User: The target is Glutaredoxin 2 from Jonesia.

Target sequence: MAASDALVVLYSRSTCPLCDDARATVERVCRDVGATWTEILIDDSPSLIAAFGEYVPVVEVGGVQQGFWHIDSQRLRRAVERSQPGG

Starting nanobody, numbered sequentially like the target: QVQLVESGGGLVQAGGSLRLSCAASGLTFSTSDLGWFRQAPGKEREFVAAILWDGSAYYADSVKGRFTISRDNSKNTQYLQMNSLKPEDTAVYYCAADASGYDDDPPLKLYWGQGTQVTVSS

The predicted pose of the binder on its target:
Amino acid sequence: MAASDALVVLYSRSTCPLCDDARATVERVCRDVGATWTEILIDDSPSLIAAFGEYVPVVEVGGVQQGFWHIDSQRLRRAVERSQPGG
Amino acid sequence: QVQLVESGGGLVQAGGSLRLSCAASGLTFSTSDLGWFRQAPGKEREFVAAILWDGSAYYADSVKGRFTISRDNSKNTQYLQMNSLKPEDTAVYYCAADASGYDDDPPLKLYWGQGTQVTVSS
Repeated sequence: MAASDALVVLYSRSTCPLCDDARATVERVCRDVGATWTEILIDDSPSLIAAFGEYVPVVEVGGVQQGFWHIDSQRLRRAVERSQPGG
Repeated sequence: QVQLVESGGGLVQAGGSLRLSCAASGLTFSTSDLGWFRQAPGKEREFVAAILWDGSAYYADSVKGRFTISRDNSKNTQYLQMNSLKPEDTAVYYCAADASGYDDDPPLKLYWGQGTQVTVSS
């Protein structure tokens, strides 16, 4: 339930070859800047599959989509730093 | 206007090979992430392979070791080499490209080709 409150959300699915690299990038960036993050597997949600199924991995920061497939670490870091209180 | 056109599909016996091509206009492949998806009758469209702008390639487990994705940026074309084909590979194959660029506010958008039929007979 608290997963939706994280600043950074990674949408993935269980059969997702690109997701491991995206997860590593999200984990590293969020650790470096002290941001919360979570991963949501879309596998059991027809609405999330319809929205993101071909796009996974998808990353949002503060509810704003920041990228899909290739997650650029510098772009993600800038989005996270812009969104943090006390920045 | 972005247009992706697949070619190279057809009928092939099990164990055979095909090479799919996808040529683009209105979109520059050298700065894009590229992919292939497929859809068999009665099934959802599934990921097959992707090659990112930096050359990194990814494959579905069901095709790893048999399929190879590549690109030729000088021809604005990507390829899917399909070897050791099985009847289970029968599907319409779709070329996909991410043309979002690095604009801070781009809509997330994949461009799709019309599809090319691959039929693998036993």

Reply: All structures and binding effects here come from computed models of the complex, not from measurement.

User: What happens with the binder swaps Y to D at position 102 and D to N at position 105?

Reply: The predicted effect is positive, and this design becomes the running best. In CDR3, D102 grazes target R75 as the tyrosine did, while N105 gains light contact with target V64, Q65 and Q66. Binder D104 also forms a salt bridge with target R78. Moving a negative charge along the loop may suit these arginines, though neither swap can be credited alone.

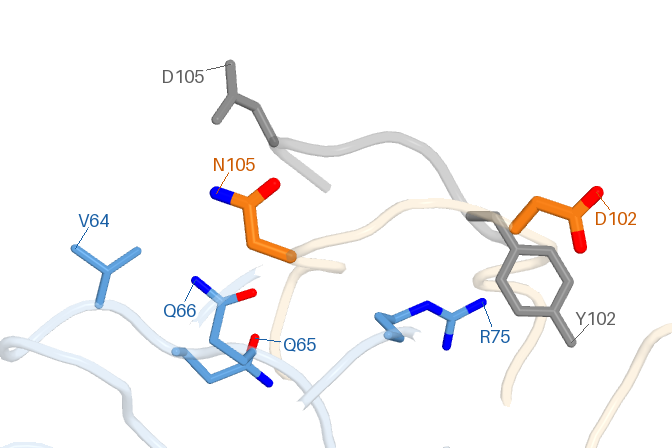
Y to D at position 102 and D to N at position 105 near target V64, Q65, Q66 and R75, with the old binder laid onto the new pose, old side chains gray, new ones orange and target residues blue. The close-ups each come from a single predicted structure, whose polar contacts are dashed; only those that persist from model to model count as bonds in the text.

User: What about L to F at position 52 and S to P at position 56?

Reply: This pair also has a positive predicted effect, so the running best now carries all four swaps. In CDR2, leucine rested against target H70, whereas F52 reaches target L18 and W69 too, suggesting that the ring fills a largely hydrophobic patch better. Position 56 makes no lasting contact either way, but proline could help by stiffening the loop.

CDR3 shifts as well. The backbone of binder D102 hydrogen-bonds to target R75, and binder P106 and P107 settle against target R75 and F68 respectively. Binder L108 leaves the target's F52, Y55 and V58.

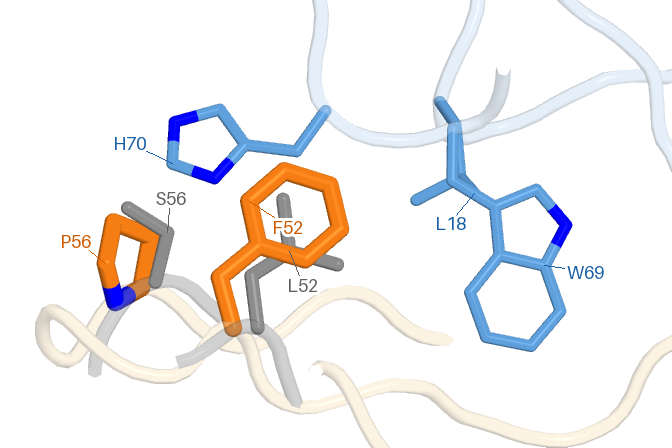
L to F at position 52 and S to P at position 56, with target L18, W69 and H70.

User: And D to I at position 33 with G to E at position 35?

Reply: The predicted effect is strongly negative. In the running best, CDR1's D33 lies against target W69 and G35 skims it. The new design cannot be placed reliably, so its contacts are unknown. Glutamate may be hard to fit where glycine sat.

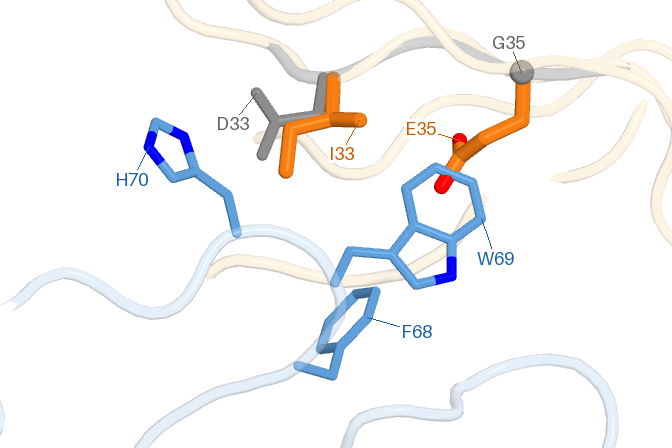
D to I at position 33 and G to E at position 35, laid onto the earlier pose beside target F68, W69 and H70.

User: How do D to E at position 54 and L to P at position 108 fare?

Reply: Their predicted effect is strongly negative. CDR2's position 54 loses its faint contact with target H70, and binder W53 lets go of that histidine too. In CDR3, proline keeps leucine's contact with target Q65, but binder D102 loses its bond to target R75 and binder P107 leaves target F68. Both loops may be disturbed.

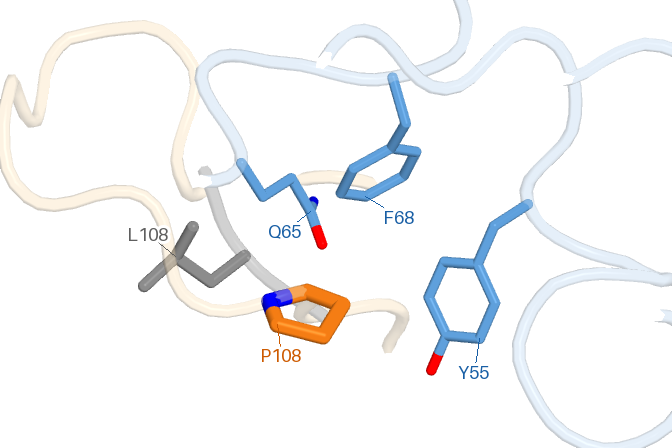
L to P at position 108, with target Y55, Q65 and F68.

User: What comes of P to N at position 106 and L to K at position 110?

Reply: A large negative effect is predicted. N106 gives up proline's contacts with target Q66 and R75. K110 stays against target Y55, F68 and W69 and bonds to the backbone of target E54, but lacks leucine's backbone bond to Y55. A charge among aromatic rings is plausibly costly, as is a looser CDR3.

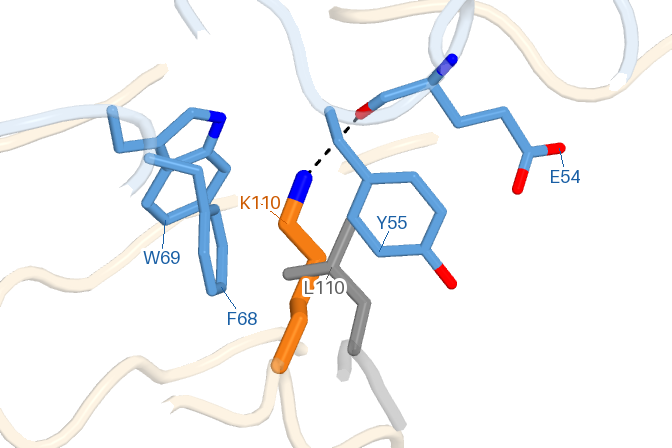
L to K at position 110, with target E54, Y55, F68 and W69.

User: What about A to S at position 96 with L to P at position 108?

Reply: The prediction is negative. Position 96, at the base of CDR3, only brushes target W69 before and after. P108 keeps target Q65 and adds F68, but binder P107 loses F68, and binder D102 and L110 lose their backbone bonds to the target. Proline may bend the loop unfavorably.

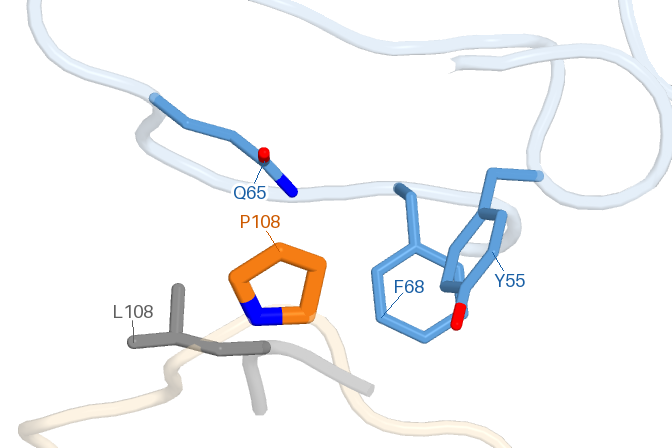
L to P at position 108, beside target Y55, Q65 and F68.

User: And N to D at position 105 with L to P at position 108?

Reply: Against the running best, the predicted effect is negative. Restoring D105 removes a light touch on target R75, and P108 trades contact with target Q65 for a glancing one with F68. Binder P106 comes away from target Q66 and R75. Every design with P108 falls behind, which casts suspicion on it without isolating it.

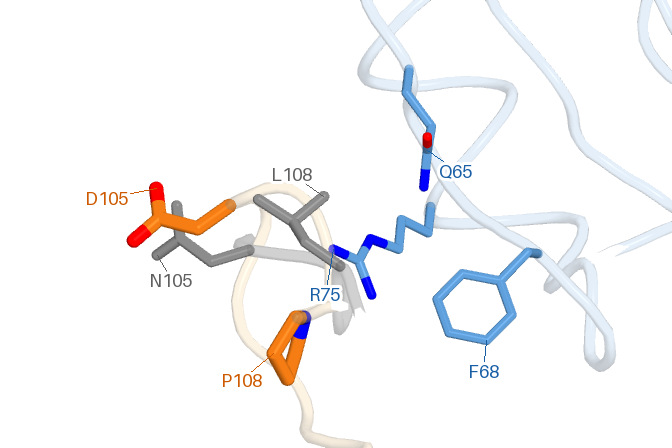
N to D at position 105 and L to P at position 108, with target Q65, F68 and R75.

User: What do F to L at position 52 and A to I at position 96 do?

Reply: They have a strongly negative predicted effect. L52 keeps target H70 but loses L18 and W69, while I96 grazes target W69 as alanine did. The salt bridge from framework E44 to target R13 also disappears. This fits a need for the ring at position 52, although the bulkier isoleucine may contribute.

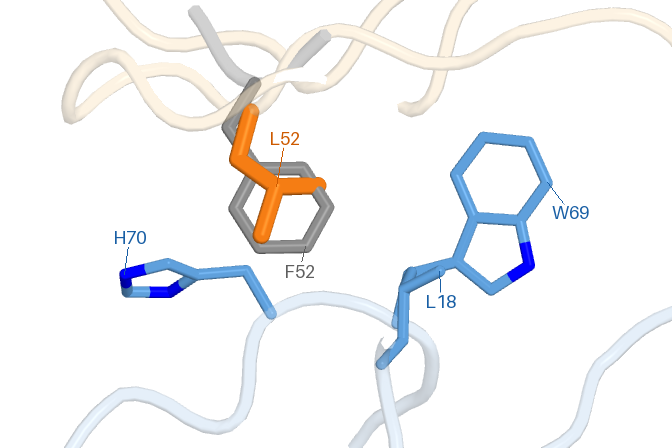
F to L at position 52, with target L18, W69 and H70.

User: How about Y to S at position 58 and D to Y at position 103?

Reply: The predicted effect is negative, and large. CDR2's Y58 covers target P17 and L18 and hydrogen-bonds to target D21. Serine hardly reaches the first two and loses the bond. In CDR3, Y103 sits more closely against target R75 than aspartate did, apparently without compensating.

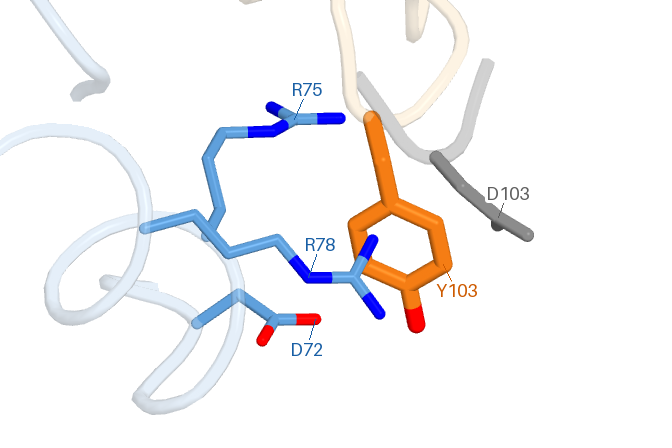
D to Y at position 103, with target D72, R75 and R78.

User: And Y to S at position 58 with P to R at position 106?

Reply: This design's predicted effect is strongly negative too. S58 again sheds most of tyrosine's contact. Where proline rested on target Q66 and R75, R106 makes backbone-mediated hydrogen bonds with target Q65 and F68, but brings its positive charge close to R75. Repulsion may compound the loss of the ring.

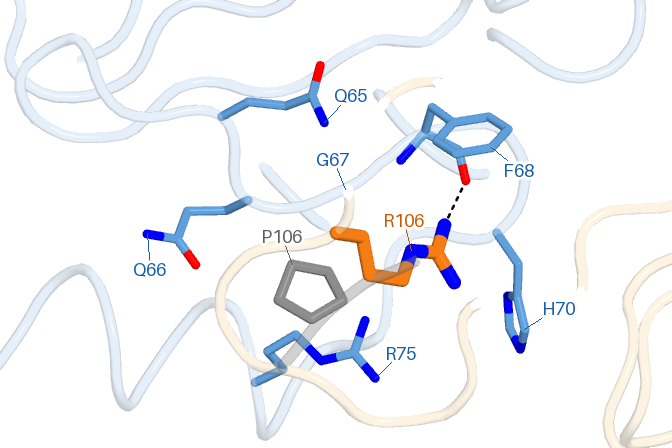
P to R at position 106, with target Q65, Q66, F68 and R75.

User: What happens with D to E at position 103 and L to M at position 108?

Reply: The predicted effect is about neutral, so the running best stays. M108 exchanges target Q65 for the target's hydrophobic F52, Y55, V58 and F68. Position 103 goes from brushing target R75 to a backbone bond with it. However, binder D102 loses its own bond there and binder P106 leaves target Q66 and R75, so gains and losses may cancel.

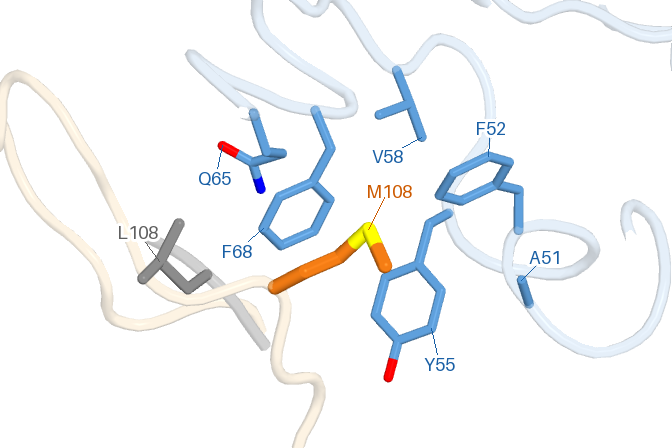
L to M at position 108, with target F52, Y55, V58, Q65 and F68.

User: What about F to D at position 52 and K to R at position 109?

Reply: The prediction is strongly negative. No dependable arrangement of the complex emerges, so there are no new contacts to read. Binder K109 only skimmed target Y55 and F68, and arginine keeps its charge. The likelier culprit is aspartate replacing the ring that met target L18, W69 and H70.

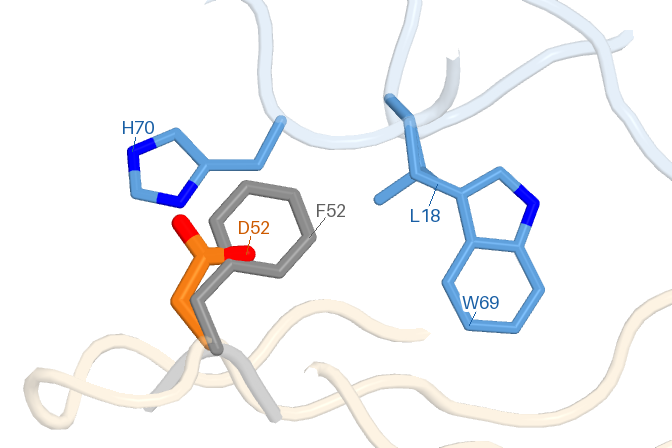
F to D at position 52, laid onto the earlier pose beside target L18, W69 and H70.

User: How do D to T at position 104 and L to A at position 108 compare?

Reply: They come out negative in the prediction. Uncharged T104 loses the salt bridge with target R78, and the small A108 leaves target Q65 and only grazes F68. Binder L110 also slips off target E54. Either the lost charge or the lost bulk could be responsible.

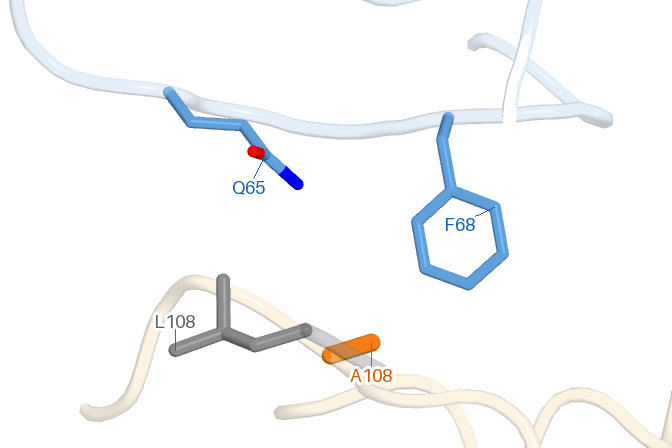
L to A at position 108, with target Q65 and F68.

User: And Y to N at position 58 with L to G at position 108?

Reply: A strongly negative effect is predicted. N58 retains target L18 but loses P17 and the hydrogen bond to D21. G108 drops target Q65, scarcely meets F68 and may loosen CDR3. A new salt bridge from binder D103 to target R78 does not rescue the design.

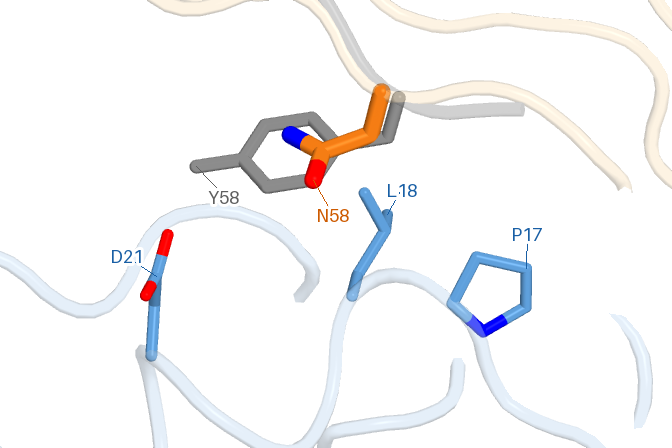
Y to N at position 58, with target P17, L18 and D21.

User: What follows from D to E at position 33 and P to D at position 106?

Reply: The predicted effect is negative. The longer E33 keeps target W69 and adds a hydrogen bond to H70. D106, despite its complementary charge, only brushes target R75 and loses proline's contact with Q66. Binder D102 and L110 lose their backbone bonds to the target, so proline's shape may matter more here than charge.

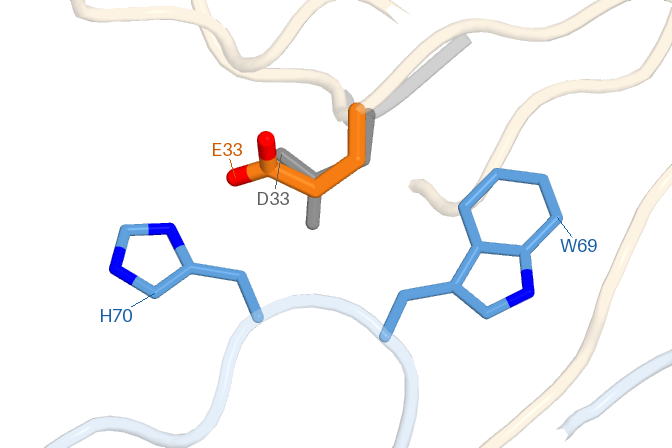
D to E at position 33, with target W69 and H70.

User: What about D to E at position 104 and L to F at position 108?

Reply: Predicted binding is essentially unchanged, and neither swap is kept. E104 preserves the salt bridge to target R78, suggesting that either acid serves. F108 extends from target Q65 across Q66, G67 and F68, but binder P106 and P107 lose Q66 and F68 respectively, perhaps offsetting the gain.

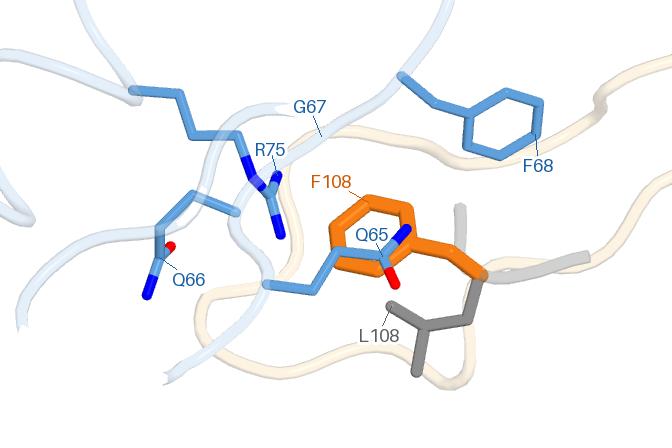
L to F at position 108, with target Q65, Q66, G67, F68 and R75.

User: And D to S at position 102 with K to R at position 109?

Reply: The predicted effect is roughly neutral, leaving the running best in place. S102 loses the backbone bond to target R75, but binder D103 takes it up. R109 skims target Y55 and F68 just as lysine did. Its tolerance here points to aspartate at binder position 52 as the problem in the earlier pairing.

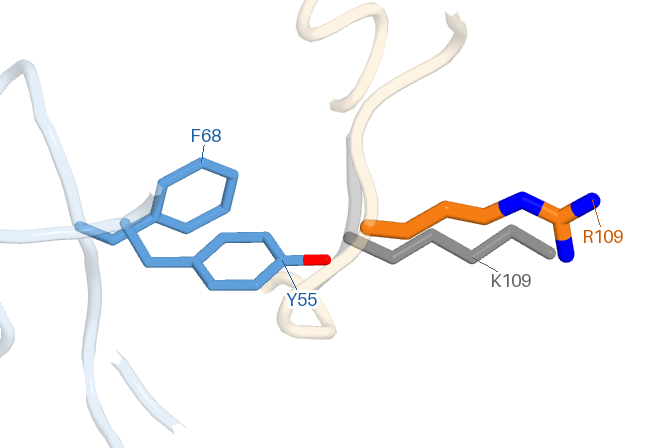
K to R at position 109, with target Y55 and F68.

User: How do L to Q at position 34 and L to Y at position 110 fare?

Reply: Their predicted effect is strongly negative. CDR1's position 34 only grazes target W69 either way. Y110 keeps target Y55, F68 and W69 and hydrogen-bonds to W69 and the E54 backbone, but loses leucine's backbone bond to Y55. Binder F37 leaves target E54, and binder D102 and P106 lose their hold on target R75. Tyrosine may crowd the site, or glutamine may unsettle a position that usually faces the nanobody's core.

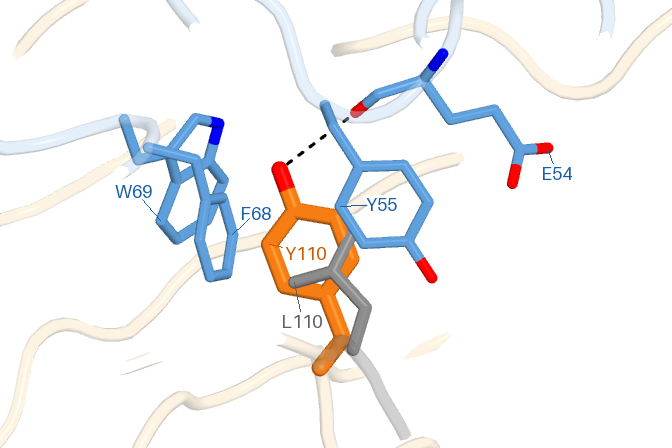
L to Y at position 110, with target E54, Y55, F68 and W69.

User: Which design is best overall?

Reply: It is the second design, carrying L to F at position 52, S to P at position 56, Y to D at position 102 and D to N at position 105. Its predicted effect relative to the start is strongly positive, with moderate confidence in the modelled interface.

Its sequence: QVQLVESGGGLVQAGGSLRLSCAASGLTFSTSDLGWFRQAPGKEREFVAAIFWDGPAYYADSVKGRFTISRDNSKNTQYLQMNSLKPEDTAVYYCAADASGDDDNPPLKLYWGQGTQVTVSS

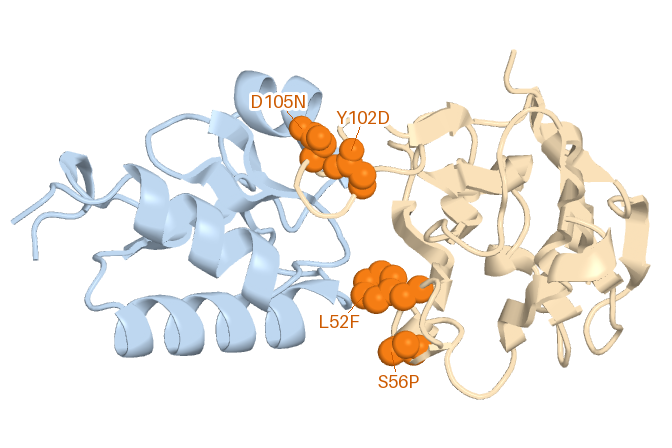
The whole final complex, with the target pale blue, the binder pale orange and side chains that differ from the start as orange spheres.

User: What does this target want from a binder?

Reply: The predictions favor aromatic rings in CDR2: F52 against target L18, W69 and H70, and Y58 over target P17 and L18 with a hydrogen bond to D21. Binder D33 and W53 support this at target W69 and H70. The framework contributes too, with F37 and W112 at target E54, F47 at target P17 and L18, and E44 paired with target R13.

In CDR3, they favor an acid at position 104 for target R78, a backbone bond to target R75, prolines at 106 and 107, and leucine at 110 among target Y55, F68 and W69. Position 108 accepts sizable hydrophobic residues: leucine, methionine or phenylalanine.

Because the swaps come in pairs, the cautions are inferences. The predictions disfavor a smaller or charged residue at 52, small polar residues at 58, replacing P106, proline or tiny residues at 108, lysine or tyrosine at 110, and isoleucine at 33 combined with glutamate at 35. New contacts seem to bring little when neighboring residues lose theirs.